The target is a bacterial DUF35 domain-containing protein.

Target sequence: MSDQLDFPVPKDPDEHTYKGFFDGLQKKILRARQCCSCGQWQWPPHRFCSQCQSTEFDWHDIPHRGIVYSYTVMHRAFRDYFADKLPYGVVIVEAGPVHISGRFIGNPASLACGMPVGIAWDDLATKGASPAWQAV

Starting minibinder sequence: SGEEEERRADIEFLAEMFRENLRMFRARGKSDMEILRIIGRFMRFFAQEFPLDVVLEGLEEAGFDAIPRREGEFVYVELRIRPEQ

Predicted structure:
């Protein structure tokens, strides 16, 4: 109903739909796309515009700085992979016209909604679907 | 087994995290639709770190309906906040 959302879960994201985003990441450029028909901004990429159902989008460079819109802090490690990364933050960043999720680089105790952040281009940022962010 | 214990512990951790986030966002006055947008973005992020079924079970235990639906090469997850009680 109107109080539910469908989310694509990227185990194998559609490379065509994400192409502009992945190409940008390889060049250390953050990109998001905008519906050609109605102007709605989209992140994460999806096959059609949620507002007007168009499948036509243009990719645009978006700012590499933004503000923390929301965050959560991970305090527990149930696997060895996370043992040396605790605690860590995950942020949703308002970067120009879109909200983008990613890892927070730095002490998660410093996180607050509204704080300024900028992209951190670590090795994972150019290989993953979500960039990392740090205080500025 | 040890694997089942790890899986259960991951589910419980995620459930507590999603439950606390739901409480926090409501206390901040966010609408249910906005909460779903935020939770969906976190769900998508955590599915890169945990098996999807573990993340979905965490969401279910936290008071969300999280129903997977396959469409070609994608799994879409229908999210809803369950009514209290």
């Amino acid at each position: 109903m109107s109080d539910q959302l469908d989310f694509p879960v990227p185990k194998d994201p559609d490379e065509h739909t994400y192409k502009g985003f992945f190409d940008g990441l390889q060049k250390k450029i953050l990109r998001a796309r905008q519906c050609c028909s109605c102007g709605q901004w989209q992140w994460p990429p999806h096959r059609f515009c949620s507002q007007c159902q168009s499948t036509e989008f243009d990719w645009h460079d978006i700012p590499h700085r933004g503000i923390v819109y929301s965050y959560t802090v991970m305090h527990r490690a149930f696997r060895d992979y996370f043992a040396d990364k605790l605690p860590y933050g995950v942020v949703i960043v308002e970067a120009g016209p879109v909200h983008i999720s990613g890892r927070f680089i730095g002490n998660p105790a410093s996180l607050a909604c509204g704080m300024p952040v900028g992209i951190a281009w670590d090795d994972l940022a150019t290989k993953g679907a979500s960039p990392a962010w740090q205080a500025v | 087994s040890g694997e089942e214990e790890e899986r259960r512990a991951d589910i419980e951790f995620l459930a507590e995290m999603f439950r606390e986030n739901l409480r926090m966002f409501r206390a901040r006055g966010k609408s249910d639709m906005e909460i779903l947008r935020i939770i969906g973005r976190f769900m998508r992020f955590f599915a890169q770190e945990f098996p999807l079924d573990v993340v979905l079970e965490g969401l279910e235990e936290a008071g969300f309906d999280a129903i997977p639906r396959r469409e070609g090469e994608f799994v879409y997850v229908e999210l809803r906040i369950r009514p209290e009680q």

All structures and outcomes described here are model predictions, and none has been checked by experiment.

The first trial, R41V+F45Y+F46L in the binder's second helix, scores about level with the starting design. V41 still touches target I92 but loses arginine's contact with target H99 and its hydrogen bond to the backbone of target W43. Y45 stays against target V90 and G102, while L46 keeps only target M74. These losses carry no evident net cost, and the starting design remains the parent sequence, the one on which new replacements are made.

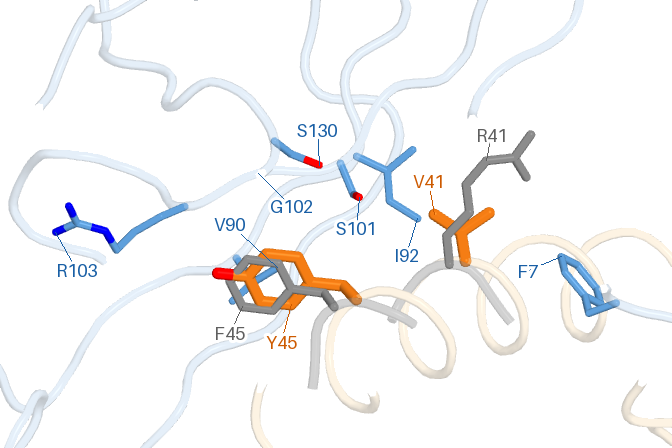
Binder F45Y and R41V near target V90, I92, S101 and G102, with old side chains in gray, new ones in orange and target residues in blue. Here and below, any dashes link polar atoms that lie close in one sampled model; the discussion ignores those that don't recur across predictions.

With F50Y+E71R+E78D, computed binding hardly moves. In a binder loop, Y50 settles against target F78, whereas on the second strand the shorter D78 gives up a hydrogen bond to target Q4. Binder position 71 contributes little as either residue. The gain and loss may offset each other, and none of the replacements is kept.

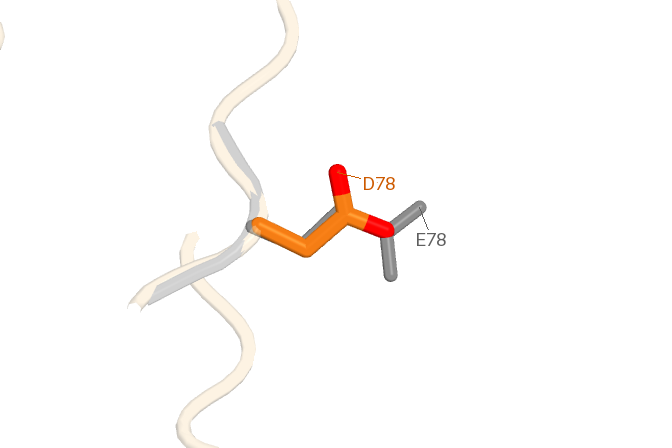
Binder E78D, with the old binder overlaid on the new pose and no target residue near enough to show.

F13E+M33F scores far above the parent sequence and takes its place. On the first helix, F13 lay against target M74 and R76. Glutamate preserves those contacts and adds hydrogen bonds to the backbone of target H75 and R76, while binder E6 and A9 also engage that arginine. F33, on the second helix, loses methionine's contact with target D3. The likelier source of the gain is E13, whose carboxylate can accept backbone hydrogen bonds as a phenyl ring cannot, though the trial does not separate the two.

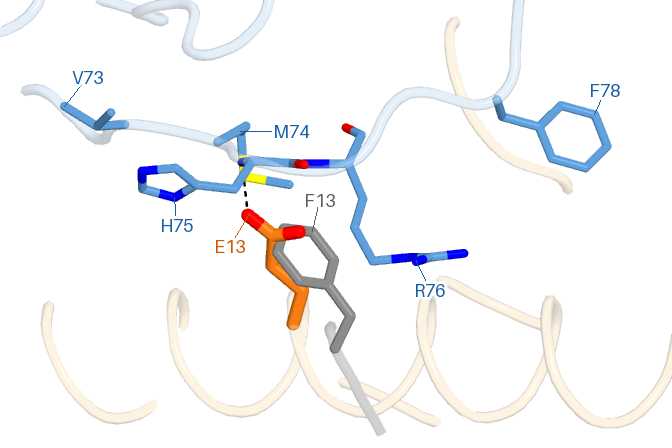
Binder F13E beside target M74, H75 and R76.

D32E+R44E+E71R leaves the modelled interaction essentially unchanged, and the parent sequence stands. In the second helix, E44 loses arginine's hydrogen bond to target Y18 but lies along target F7, P10 and P44. Binder E32 approaches the similarly charged target D3, and R71 finds no lasting partner. The tolerated charge reversal suggests that the aliphatic stem at position 44 may matter more than its tip.

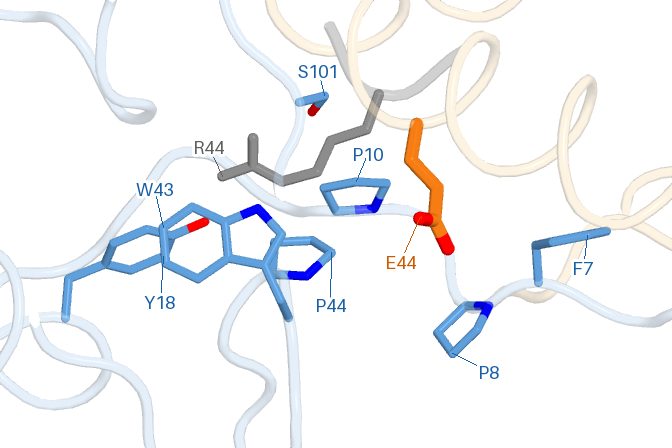
Binder R44E among target F7, P10, Y18 and P44.

R41D+F45P+V75M is expected to reduce affinity sharply and is set aside. D41 trades arginine's contacts with target I92 and H99 for hydrogen bonds to target W43 and S101. P45 loses target F82, G102 and R103, although M75 pairs with the backbone of target V9. Proline lacks the amide hydrogen that a helix relies on, so distortion is a plausible cause, consistent with binder I38 and F42 also shedding contacts.

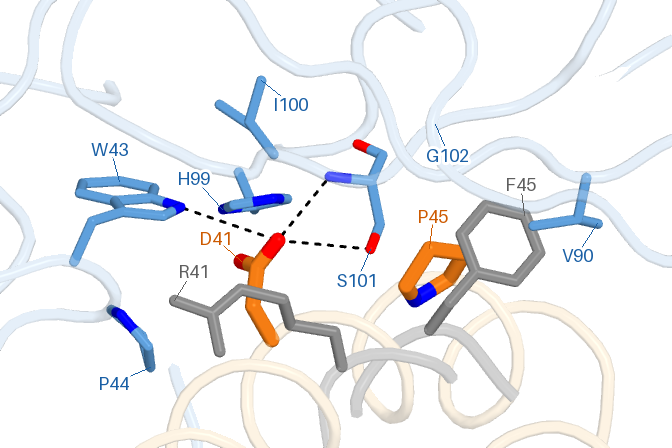
Binder R41D and F45P near target W43, P44, V90 and S101.

Computed binding drops steeply with E13W+R41Q. Tryptophan touches only target M74, forfeiting glutamate's backbone hydrogen bonds, and binder E6 and A9 let go of target R76. Q41 retains the bond to the backbone of target H99 but not that to W43. Since valine was tolerated at position 41 earlier, suspicion falls mainly on the loosened first helix. Neither replacement is kept.

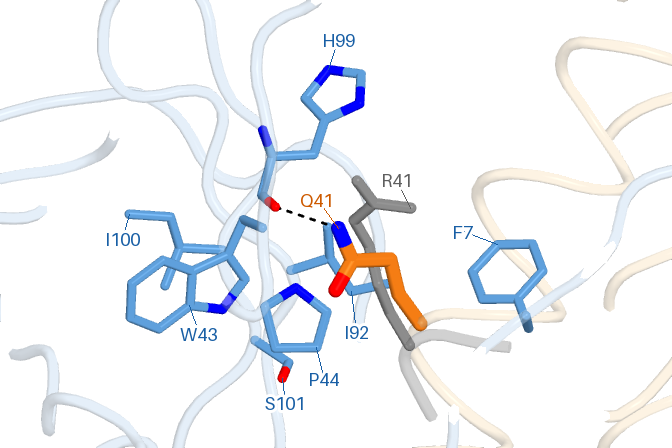
Binder R41Q near target W43, I92 and H99.

The next trial, G40A+F45Y, scores below the parent sequence and is dropped. Alanine's methyl group adds a contact with target F7, while tyrosine holds target V90 and G102 but loses F82 and R103. F45Y was part of a neutral combination before, so crowding at binder position 40 could contribute, as could a hydroxyl group that fits less well among these neighbours.

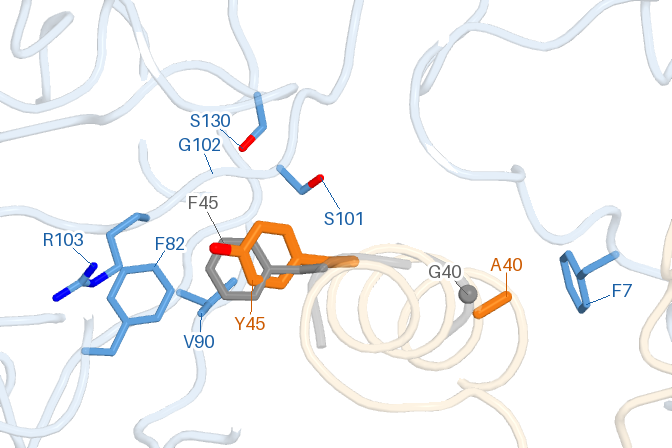
Binder F45Y and G40A with target F7, F82, V90, G102 and R103.

F33M+R70D+E78N strengthens the modelled interaction and becomes the parent sequence. The restored methionine rests on target D3 and L5. On the first strand, D70 forms a salt bridge with target K11, where arginine had no stable partner. On the second, N78 hydrogen bonds to target Q4 and D6. Both strand replacements make electrostatic sense, putting an acid near a lysine and a neutral amide near an aspartate, but the credit cannot be divided among the three.

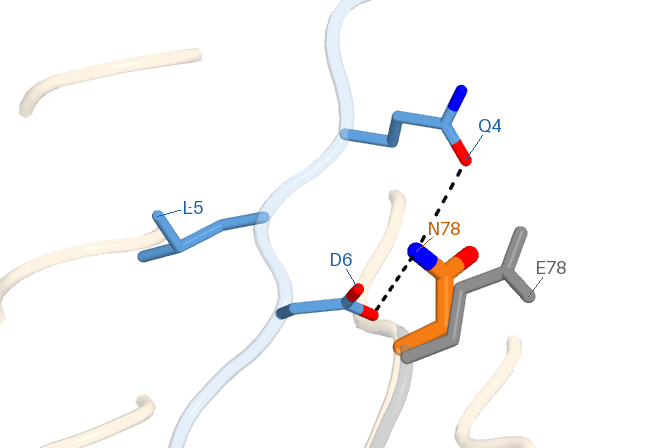
Binder E78N alongside target Q4, L5 and D6.

F42E+F74W falls far below this new parent sequence. From the middle of the second helix, F42 covered target S70, Y71, T72, V90 and I92, a surface that glutamate only grazes. Neighbouring binder R41 loses its hydrogen bonds to the target backbone too. On the second strand, W74 keeps most of phenylalanine's partners, apart from target E15 and T17. Placing a charge on the largely nonpolar patch under position 42 is probably the greater problem.

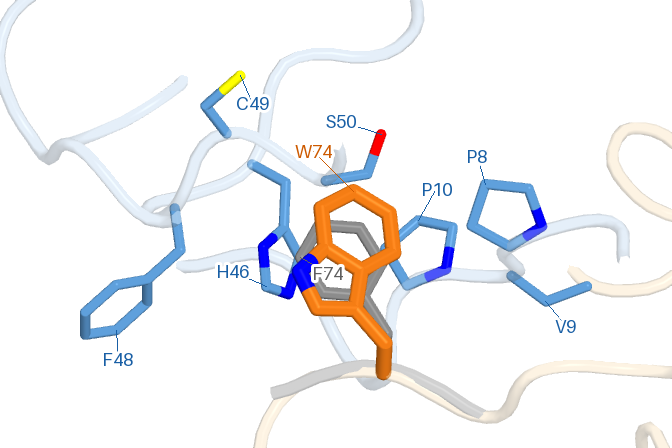
Binder F74W near target P8, V9, P10 and H46, with the old binder overlaid on the new pose.

For I38W+G72Q+L79N, the modelled interaction gets much weaker, and the parent sequence is retained. W38 still reaches target Y69 and I92, but Q72 loses glycine's backbone hydrogen bond to target K11, and N79 no longer pairs with the backbone of target L5. The binder also shifts on the target. Extra bulk in the helix, loosening at both ends of the second strand, or the two together could be responsible.

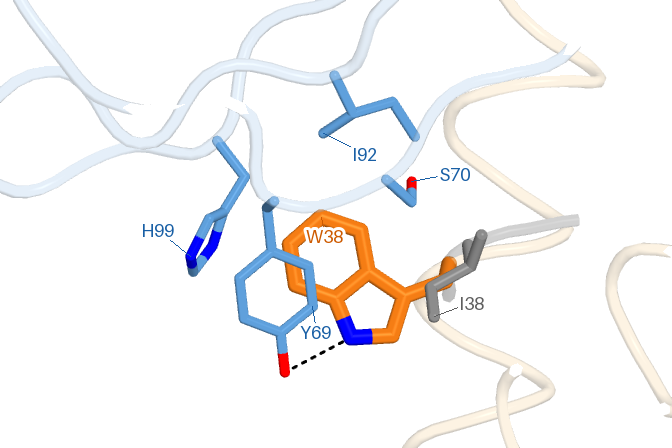
Binder I38W against target Y69, I92 and H99.

A large loss of affinity is predicted for G40R+E49F+N78E, which is discarded. E78 loses asparagine's hydrogen bonds to target Q4 and D6. Late in the second helix, F49 keeps target F82 and swaps Y81 for L124. R40 makes no lasting contact, and nearby binder L36 parts from target Q4 and L5, perhaps because a long side chain is hard to accommodate where glycine sat.

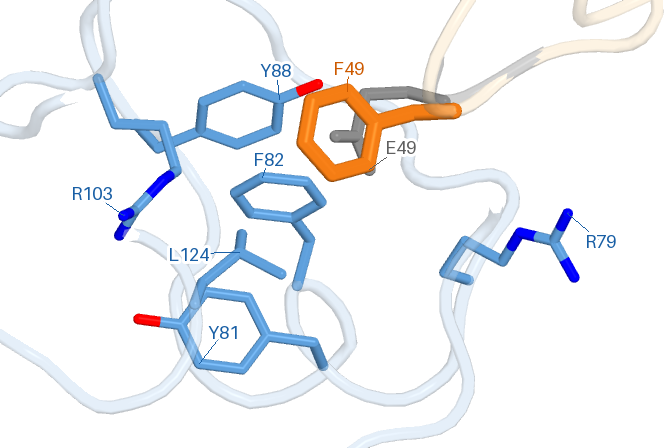
Binder E49F near target Y81, F82 and L124.

F42Y+E73D makes no appreciable difference to computed binding and is not adopted. Tyrosine covers the same patch as phenylalanine and adds hydrogen bonds to target S70 and the backbone of target Y71. In the loop between the binder's strands, D73 behaves like glutamate, bonding to the backbone of target K11 while staying near the negative target E15. The ring seems to be what counts at position 42, with the new bonds perhaps just repaying the cost of taking a hydroxyl out of water.

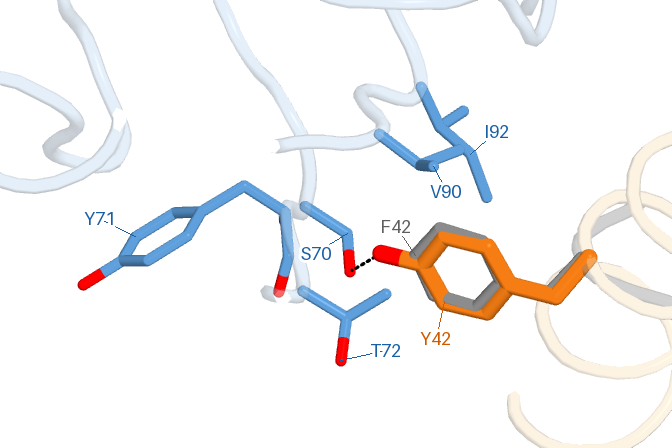
Binder F42Y over target S70, Y71, T72, V90 and I92.

V75I+N78K scores on a par with the parent sequence, which stays in place. Isoleucine, another branched residue suited to strands, maintains valine's backbone pairing with target V9 and its contact with target K11. K78 still touches target Q4 but lacks asparagine's hydrogen bonds. Those bonds therefore look dispensable, and avoiding a negative charge near target D6 may matter more.

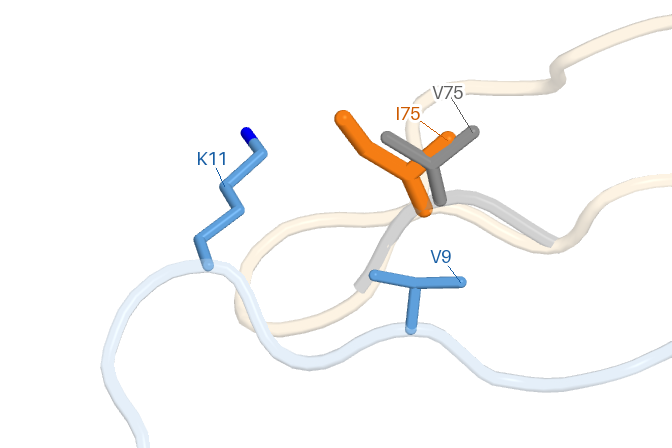
Binder V75I next to target V9 and K11.

With A9W+L36D+P51G, computed binding goes down a long way, so all three are left behind. Each removes a contact: binder A9 had touched target R76, L36 had lain along target D3, Q4 and L5, and P51 had rested on target F78. Of the new residues, only D36 so much as brushes the target, at F7. Aspartate seems a poor substitute for leucine beside an acidic stretch, but the damage is too scattered to assign to one site.

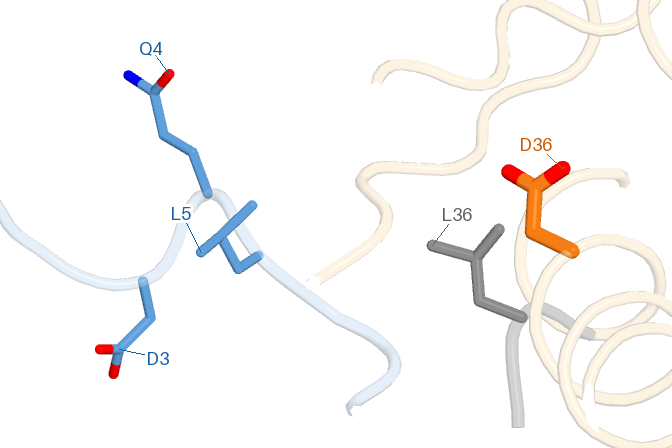
Binder L36D beside target D3, Q4 and L5.

M33K+E34F+E49M is expected to reduce affinity greatly and is not carried forward. Early in the second helix, K33 keeps target D3 but loses L5, and F34 touches target Y69 without glutamate's hydrogen bond. M49 preserves the contacts with target Y81 and F82. Binder R41 and R44 also lose hydrogen bonds, hinting at a less well seated helix, though these modest changes do not fully explain so large a drop.

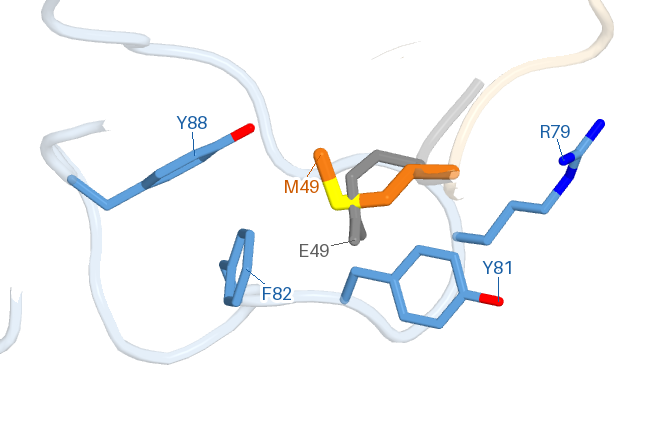
Binder E49M near target Y81 and F82.

The modelled interaction weakens with G40D+Q48R+F74I, leaving the parent sequence as it is. Binder F74 spread across target P8, V9, P10, E15, T17 and H46, whereas isoleucine reaches only P8. D40 brings a charge against target F7, and R48 exchanges a hydrogen bond to target S130 for one to the backbone of target K127. Losing the broad aromatic face is a reasonable explanation, although the side chain added at position 40 may share the blame.

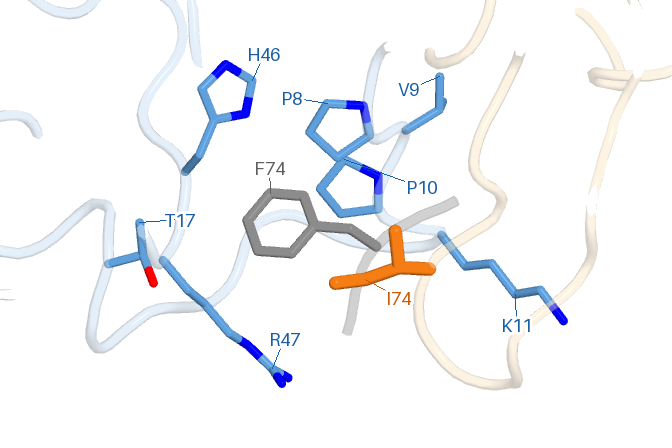
Binder F74I among target P8, V9, P10, T17 and H46.

D10Q+E13H+E73Y scores below the parent sequence and goes no further. Q10 gives up a salt bridge with target R76 and touches target F78 instead. H13 reproduces glutamate's contacts, including the bond to the backbone of target H75, and Y73 keeps its backbone pairing with target K11. Removing two acids near target R76 may be costly, but the contacts do not single out a cause.

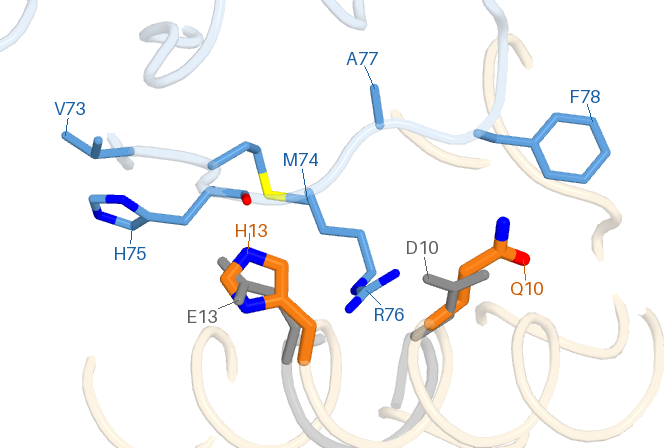
Binder E13H and D10Q near target M74, H75, R76 and F78.

Predicted affinity declines with E12R+F46L+Q48F, and the set is rejected. Binder position 12 has no stable target partner before or after. L46 retains target M74 but loses T72, Y88 and V90, while F48 trades glutamine's hydrogen bond to target S130 for contacts that include target P10, P13 and A129. Either second-helix replacement could contribute, though F46L was tolerated in the first trial, so any cost it has seems to depend on context.

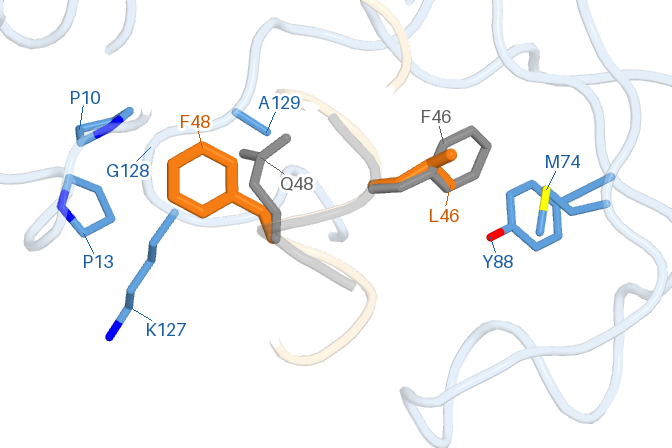
Binder Q48F and F46L with target P10, P13, M74, Y88 and A129.

E6I+D10S leaves computed binding about where it was and does not displace the parent sequence. Both first-helix positions lose their salt bridges to target R76, with I6 now leaning on target F78 and S10 just skimming it. These bridges appear to be replaceable, at least while binder E13 is present.

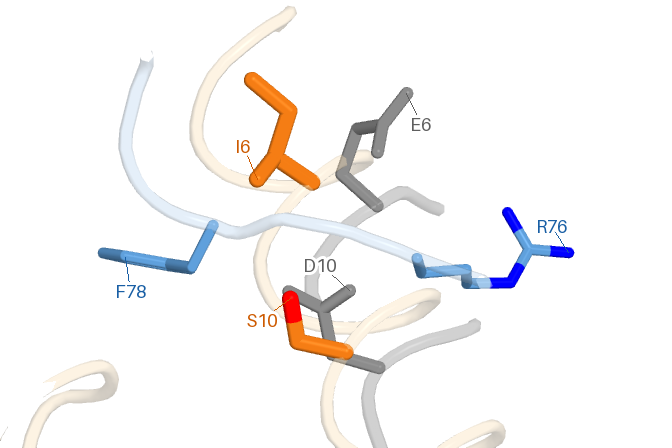
Binder D10S and E6I near target R76 and F78.

The best design overall comes from the eighth trial and scores far above the start. Because position 33 returned to methionine, its net change is F13E+R70D+E78N.

Final sequence: SGEEEERRADIEELAEMFRENLRMFRARGKSDMEILRIIGRFMRFFAQEFPLDVVLEGLEEAGFDAIPRDEGEFVYVNLRIRPEQ

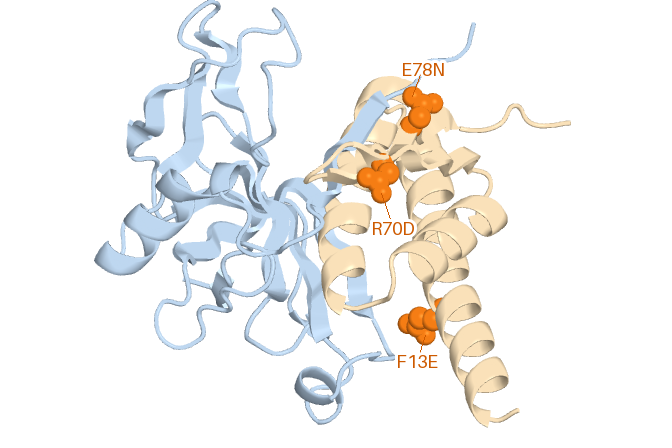
The final complex, with the target in pale blue, the binder in pale orange and the side chains changed by F13E+R70D+E78N as orange spheres.

The predictions favor a binder that lays an intact helix across the target's surface around V90 and I92. Binder position 42 suits an aromatic ring, either phenylalanine or tyrosine. Phenylalanines at 45 and 46 extend that contact, with nonpolar M33, L36 and I38 earlier in the helix. Glycine is the safest choice at 40, since every combination that replaced it scored lower. The arginines at 41 and 44 look well connected, yet each was replaced in one combination without a net penalty.

On the binder's first helix, the preferred residue at 13 is glutamate, which meets the target backbone at H75, beside R76. The binder's second strand pairs with target L5, F7 and V9 through L79, V77 and V75, and the predictions favor keeping those residues hydrophobic, with a broad aromatic side chain at 74. An acid at binder position 70 complements target K11, while a nonacidic residue at 78 suits the surroundings of target D6.

The binder features to avoid are large aromatics at 13, acids at 36 or 42, proline at 45 and a polar residue at 79. Each appeared alongside other replacements, so these cautions are inferences. Together they suggest preserving the nonpolar contacts and backbone hydrogen bonds first, then matching the charges around them.